# Side-chain preferences of a nanobody against an ependymin-related protein

The target was mammalian ependymin-related protein 1-like isoform X1, from Veneridae.

Target sequence: MVDKMFRMHLKLAYILAFYFAIIPGQTKYCCYPVTWESVNFERDGLVGPGSKTAVINEITEKLSVDGVNQRIASFSIVNTGGYQIKVQILQLYNKNIMYIAEGGTCKTYKLPPWNPICVPDSATLAKKTYYGFKDKVDVDIYAVVSGPKTSYLTMTRADCVPVYQASYGQSQAGSELSFKTFSDITLGIKDQSVFDIPSSCTNITSIPTIMAKKHGLYWSIG

Starting nanobody, numbered sequentially along the chain: QVQLVQSGGGLVQAGGSLRLSCAASVRLFLLWRVGWYRQAPGKQRELVADIYNNGITFYADSGKGRFTISRDNAKNTVYLQMNRLKPEDTAVYYCHARHILIPDLEAWGQGTQVTVSS

Backbone model:
């Protein structure tokens, strides 16, 4: 009993130290924690060209990122058009497959190679500032342009933890604006079962042929 | 994989009507934003009508008041009803779908010719 508890405590301590030692200083900008979870709240506003009516989508996401095992799990509740829809996205880079489960159906896509999740080298540091009043949190705000879309990523300076993202873009189909907060951030993975293959996806045996262009934190970076 | 199969179209006299259909291979088409685009010979592809995942619609000026986009979630199908057609509506019409959570997930229909004779 005591020896097992001692070994587990040492293991956790090494894991935390290992995570912090690996990420900083390896890219132009900082990288996100290797293993972390968050609860994200997003609002997307969509307005067609010449339209007087806006579409609002509200998304709550439970996000789990496991960079050690190269996997990402996302459980989302989408409120749109008076409907509430659950969507599960599971990215298993060690198996080169992404699962998307929605409405009792499953779709699969091939993944590109895993890369650590970082502020893109193409980003511009737009502002160094702080949030809060007495207990200030220093943040860096990065601007990232990807095609017709511009994103502003707000990251904590000390730990490179995401705080806020704003994105906007224009197309023939109109104007899009989104805001996303990253809340309840914790290091490590509390429940490993978040990475279990969704039940609607267990009958898929073939390797998908369609390669996703970009994956990871879709609405965080592009 | 998402597949969009179009039907409808053809040759019609000016002032006539056509209904285009776009059937999807997915069960929850509601998570997809769907639009109709058209491309006339020698011209750029242009948006005609768009229907958001919550049912709100948009119409380009060229078809406003004449065209109606709608969706039937039970059939996973989006329709474009085109009334009072003009010769300048002659084009290949394409449906397009994009997933609201995963923008890289998109699909195009095969295209449907619409020809409006004077």
């Amino acid at each position: 009993m005591v020896d097992k508890m001692f070994r587990m405590h040492l293991k956790l301590a090494y894991i935390l130290a290992f995570y912090f030692a690996i990420i900083p200083g390896q890219t132009k900008y900082c990288c996100y924690p290797v293993t972390w979870e968050s609860v994200n709240f997003e609002r997307d506003g969509l307005v067609g060209p010449g339209s007087k009516t806006a579409v609002i989508n509200e998304i709550t996401e439970k996000l789990s990122v496991d960079g050690v095992n190269q996997r990402i799990a996302s459980f989302s509740i989408v409120n749109t058009g008076g409907y509430q829809i659950k969507v599960q996205i599971l990215q298993l880079y060690n198996k080169n497959i992404m699962y998307i489960a929605e409405g009792g159906t499953c779709k699969t896509y091939k993944l590109p190679p895993w890369n650590p999740i970082c502020v893109p080298d193409s980003a511009t540091l737009a502002k160094k500032t702080y949030y809060g009043f007495k207990d200030k949190v220093d943040v860096d705000i990065y601007a990232v342009v990807s095609g017709p879309k511009t994103s502003y990523l707000t990251m904590t300076r000390a730990d490179c933890v995401p705080v806020y993202q704003a994105s906007y873009g224009q197309s023939q189909a109109g104007s899009e604006l989104s805001f996303k907060t990253f809340s309840d951030i914790t290091l490590g993975i509390k429940d490993q079962s978040v990475f279990d293959i969704p039940s609607s996806c267990t009958n898929i045996t073939s390797i998908p042929t369609i390669m996703a262009k970009k994956h990871g934190l879709y609405w965080s970076i592009g | 994989q998402v597949q969009l199969v179009q039907s409808g179209g053809g040759l019609v006299q000016a002032g006539g009507s056509l209904r285009l259909s776009c059937a999807a291979s997915v069960r929850l088409f509601l998570l997809w934003r769907v639009g109709w685009y058209r491309q006339a010979p020698g011209k750029q592809r242009e948006l005609v009508a768009d229907i958001y995942n919550n049912g709100i619609t948009f119409y380009a000026d060229s078809g406003k008041g004449r065209f109606t986009i709608s969706r039937d979630n039970a059939k996973n199908t989006v329709y474009l009803q085109m009334n009072r057609l003009k010769p300048e509506d002659t084009a290949v019409y394409y449906c397009h779908a994009r997933h609201i959570l995963i923008p890289d997930l998109e699909a195009w229909g095969q295209g449907t010719q619409v020809t409006v004779s004077s």

All structures and binding effects described here were computed rather than measured.

## The CDR loops against the target's strands

Round 1 flagged I100H for a large predicted loss of affinity. Ile100, in the binder's CDR3, had only grazed target Asn57 and Val78, and the histidine variant could not be placed reliably. Such slight contacts did not explain the loss.

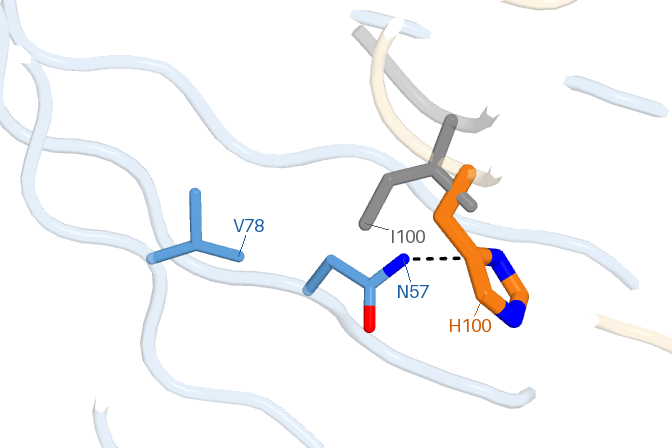
I100H, with the old side chain in gray, the new one in orange, and target Asn57 and Val78 in blue. Each close-up shows one of several predicted models, with close polar atoms joined by dashes; the description keeps to bonds found in a majority of the models.

After L31I+F58Y+I100L in round 2, the binder was predicted to hold the target more loosely than the running best, still the starting design. Binder Leu31 had rested against target Ile85 and Glu102, and binder Phe58 against target Gly48, Pro49 and Ser51. Though conservative, the swaps left no dependable pose, and none could be blamed individually.

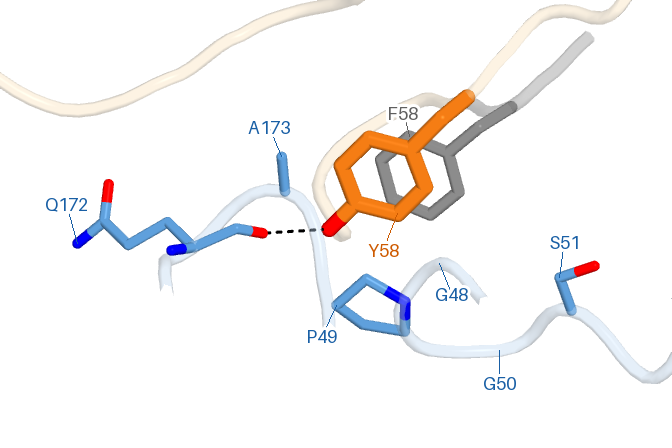
F58Y beside target Gly48 to Ser51, Gln172 and Ala173.

Round 3 set L28N against the running best, and the variant was modelled as binding more weakly. Binder Leu28 had covered target Glu102 and Gly103. Polar asparagine may have replaced that packing poorly, although its position remained uncertain.

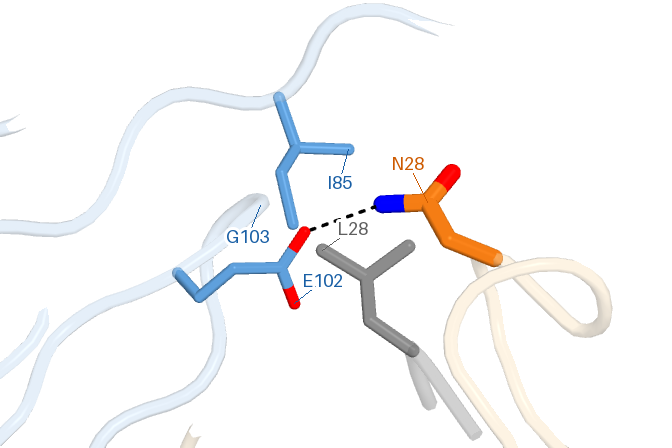
L28N near target Ile85, Glu102 and Gly103.

In round 4, F29E+L101I was a far better predicted binder and became the running best. Binder Phe29 had lacked a steady partner, whereas Glu29 lay against target Tyr83. Binder Leu101 had reached target Ile59, Val78 and Val87, of which Ile101 kept only Val87.

The pose also shifted. Binder Arg27 formed a salt bridge with target Glu102, binder Leu30 traded target Tyr83 for Glu102, binder Trp32 met target Asp44, and binder Leu31 lost both its partners. The gain may have come from this rearrangement, and neither swap could be credited alone.

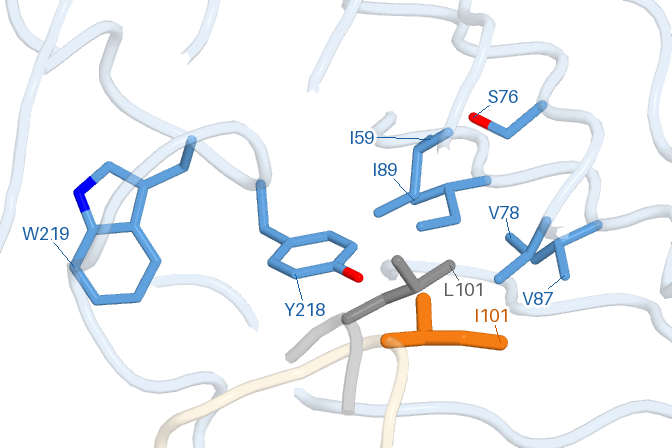
L101I among target Ile59, Val78, Val87 and Ile89.

## Polar contacts of CDR2 and CDR1

Round 5 flagged N53I for a predicted drop in affinity. Binder Asn53 had hydrogen-bonded to target Thr80, while isoleucine leaned on target Tyr83 instead. Added packing by binder Asn54 and Ile100 apparently did not repay the loss of a bond that a hydrocarbon side chain cannot make.

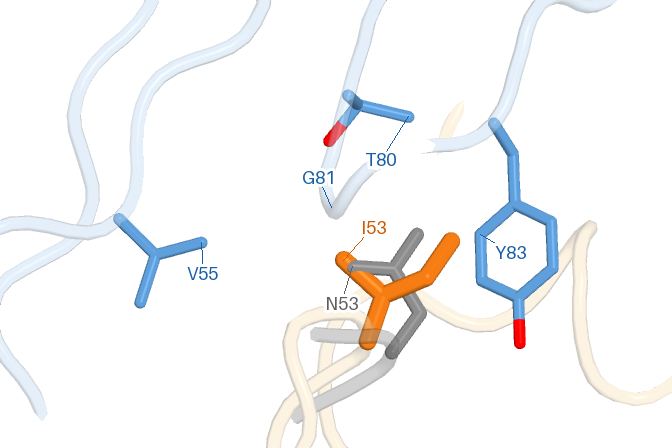
N53I beside target Thr80, Gly81 and Tyr83.

After R27Y in round 6, the computed hold on the target was looser than that of the running best. The salt bridge from binder Arg27 to target Glu102 gave way to a backbone hydrogen bond with target Lys107. As the pose moved, binder His99 bonded to target Glu102 and binder Gln1 left target Ile210. Either the lost charge or the movement could have been responsible.

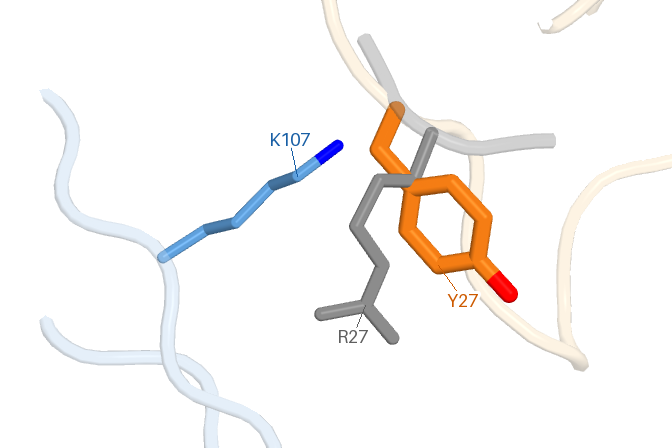
R27Y near target Lys107, with the old binder laid onto the new pose.

## CDR3 and the hydrophobic strand surface

Round 7 compared L30V+I100H+I101L with the running best; the variant was predicted to bind more tightly and was carried forward. Binder Val30 kept leucine's contacts with target Ile85 and Glu102. Where binder Ile100 had packed only against target Thr80, His100 lay across Val78, Thr80 and Ile85, hydrogen-bonded to Glu102 and made a backbone bond to Asn57. The restored binder Leu101 again spanned target Ile59, Val78 and Val87. Target Glu102 also gained a bond from binder His99 while losing its salt bridge to binder Arg27.

Histidine's ring can both pack and hydrogen-bond, which plausibly suited this mixed surface. Since I100H alone had fared badly in round 1, its effect seemed to depend on the surrounding sequence or pose.

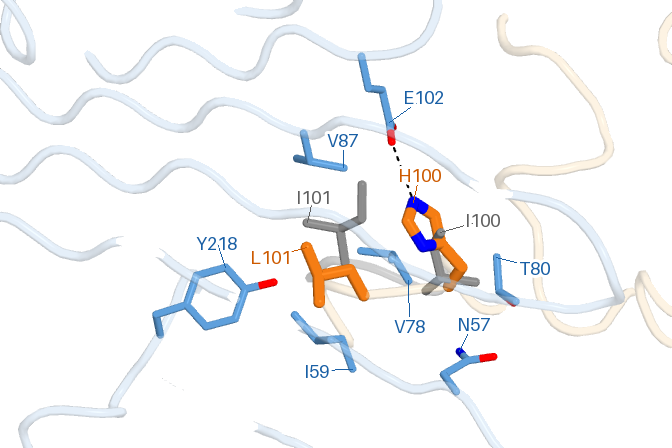
I100H+I101L against target Asn57, Ile59, Val78, Thr80, Val87 and Glu102.

Round 8 flagged L101V for an expected loss of affinity. Of leucine's three target partners, valine retained only Val78, and neighbouring binder Ile102 lost contact with target Ile100. The shorter side chain probably covered too little of this nonpolar patch.

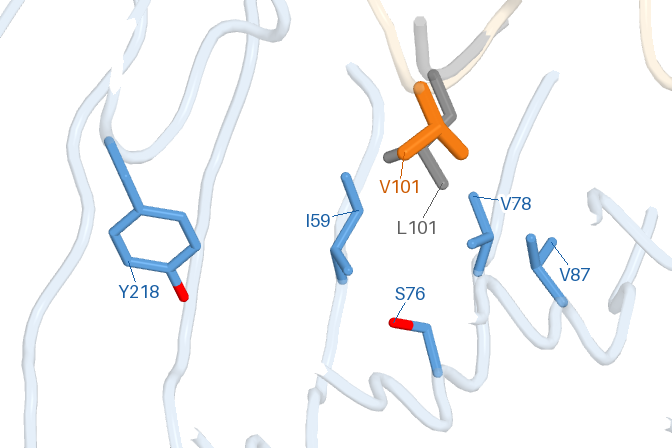
L101V among target Ile59, Val78 and Val87.

## The wider interface across all three CDRs

After E29N+F58N+D104S in round 9, the binder was predicted to hold on far more loosely than the running best. Binder Glu29 had touched target Tyr83 and Ile85, while binder Phe58 and Asp104 had met target Gly50 and Lys213, respectively. Two charges and an aromatic ring disappeared together, and no trustworthy pose remained to suggest which mattered.

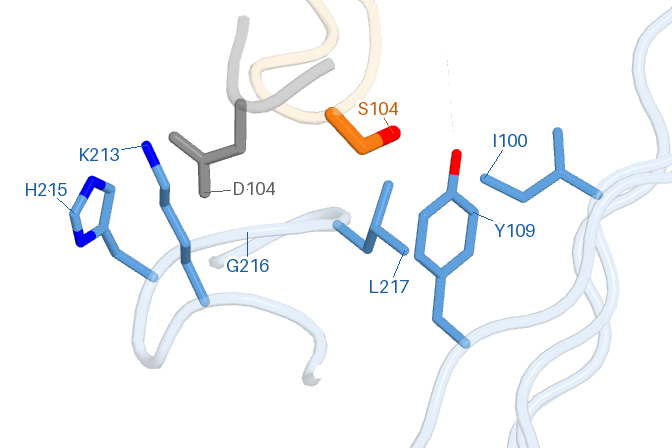
D104S near target Tyr109 and Lys213, with the variant laid onto the earlier pose.

Round 10 set R27K+R33G+I56F against the running best, and modelled binding was much weaker. Binder Arg27 and Ile56 had been marginal contacts, whereas binder Arg33 had packed against target Leu46 and Ala173. Removing that side chain was a plausible cause, but the swap was not isolated and the variant's placement was unresolved.

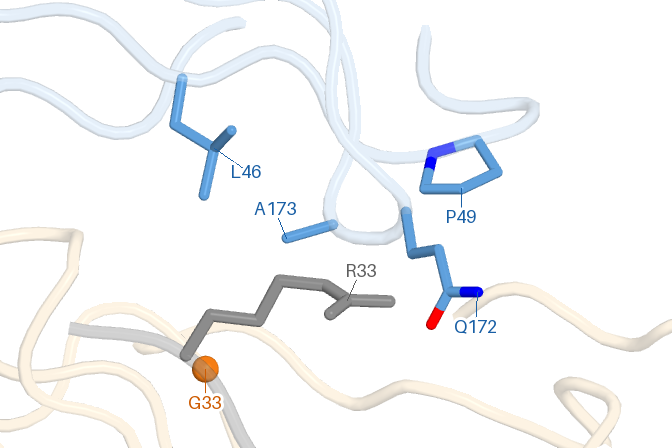
R33G beside target Leu46, Pro49, Gln172 and Ala173.

In round 11, E29D+N53F+D104E was computed to be a far worse binder than the running best, with no reliable pose. Both acidic positions kept their charge but changed their reach. Phenylalanine could not reproduce the side-chain bond from binder Asn53 to target Thr80, a possible penalty shared with round 5.

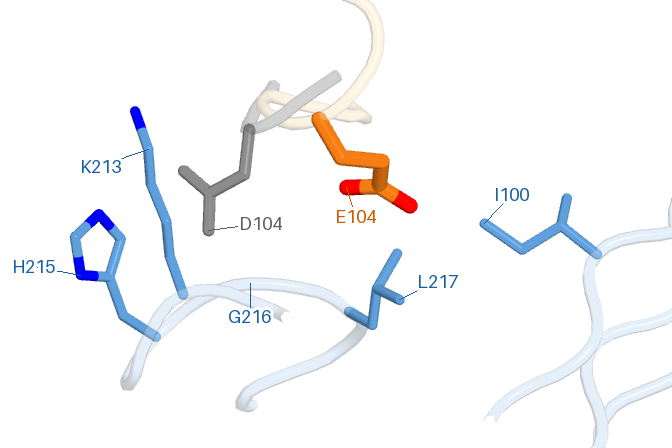
D104E near target Lys213 and His215, with the variant laid onto the earlier pose.

Round 12 flagged W32T+L101D for a large predicted fall in affinity. Binder Trp32 had spread over target Asp44 to Leu46 and Val55 to Asn57, hydrogen-bonding to the last. The variant found no convincing placement. Threonine was probably too small to replace the indole ring, and aspartate would have brought a charge to the nonpolar site of binder Leu101.

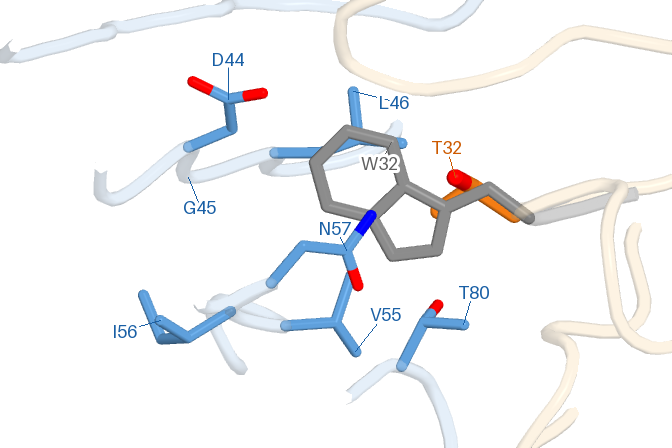
W32T against target Asp44 to Leu46 and Val55 to Asn57, with the variant laid onto the earlier pose.

After D50E+N53D+D104G in round 13, the expected hold was far looser than that of the running best. Binder Asp50 had merely brushed target Pro49, but the other swaps put a charge beside target Thr80 and removed the side chain next to target Lys213. With the pose uncertain, the cause remained open.

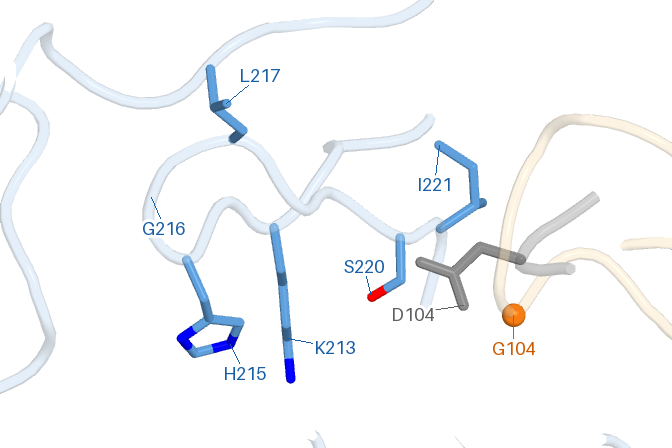
D104G near target Lys213, His215, Gly216 and Leu217.

## The CDR2 flank and the CDR3 tip

Round 14 compared F58G with the running best, and the variant, predicted to bind more tightly, took its place. Binder Phe58 had rested on target Gly50, which glycine scarcely reached. Binder Asp50 now packed there and hydrogen-bonded to its backbone, while binder Arg33 bonded to the backbone of target Ala173. Removing the ring may have made room for these polar contacts, outweighing some packing lost by binder Glu29 and His99.

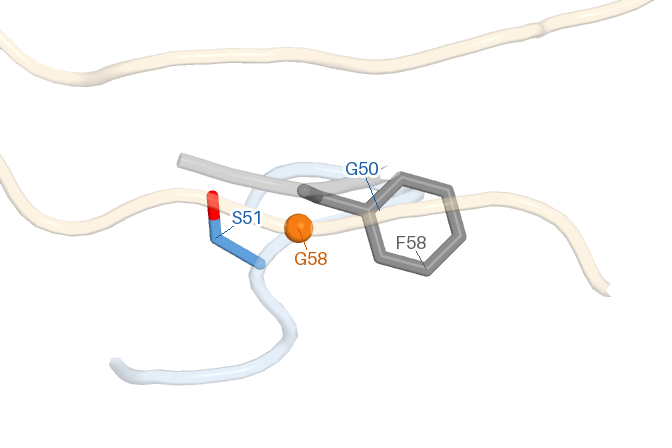
F58G beside target Gly50 and Ser51.

In round 15, L101E+I102T was a far worse predicted binder than the running best. Binder Leu101 had engaged target Ile59 and Val87, and binder Ile102 had engaged target Ile89, Ile100 and Trp219. Their replacements made only glancing contacts, and binder Trp32, Arg33 and Asp50 each lost a hydrogen bond. Polar groups on this hydrophobic surface seemingly unsettled the wider interface.

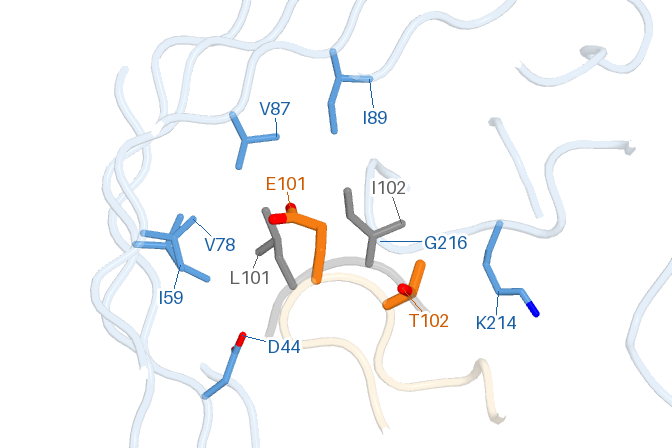
L101E+I102T near target Ile59, Val78, Val87, Ile89 and Lys214.

## The interface as a whole

The best design overall carried F29E+L30V+F58G+I100H and was predicted to bind far better than the start.

Final sequence: QVQLVQSGGGLVQAGGSLRLSCAASVRLEVLWRVGWYRQAPGKQRELVADIYNNGITGYADSGKGRFTISRDNAKNTVYLQMNRLKPEDTAVYYCHARHHLIPDLEAWGQGTQVTVSS

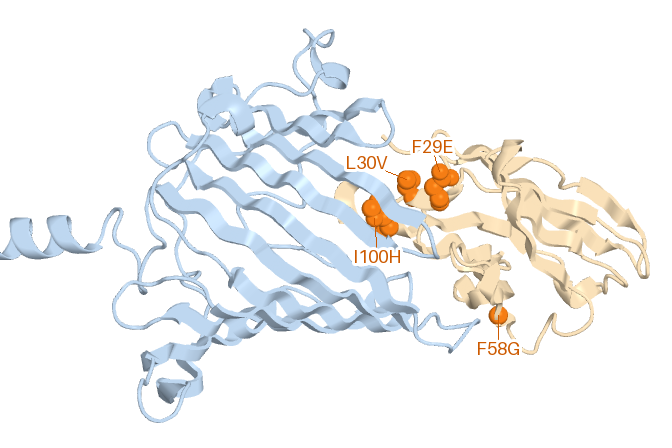
The final complex, with the target in pale blue, the binder in pale orange and the side chains that differ from the start as orange spheres.

Against this target, the predictions favored a hydrophobic CDR3 tip, with binder Leu101 and Ile102 covering the nonpolar strand surface. Around it, the best model used binder Trp32 and Tyr52 for aromatic packing and hydrogen bonds, binder Asn53 to bond target Thr80, and binder His99 and His100 to bond target Glu102, although His100 succeeded only alongside other swaps. Glycine was favored over phenylalanine at binder position 58, with binder Asp50 and Arg33 bonding to the target's backbone.

The predictions disfavored valine at binder position 101, isoleucine at 53 and, in the backgrounds tested, asparagine at 28 and tyrosine at 27. Acidic residues at 101, threonine at 102 and replacement of binder Trp32, Arg33 or Asp104 also appeared best avoided, although that evidence came only from combined swaps.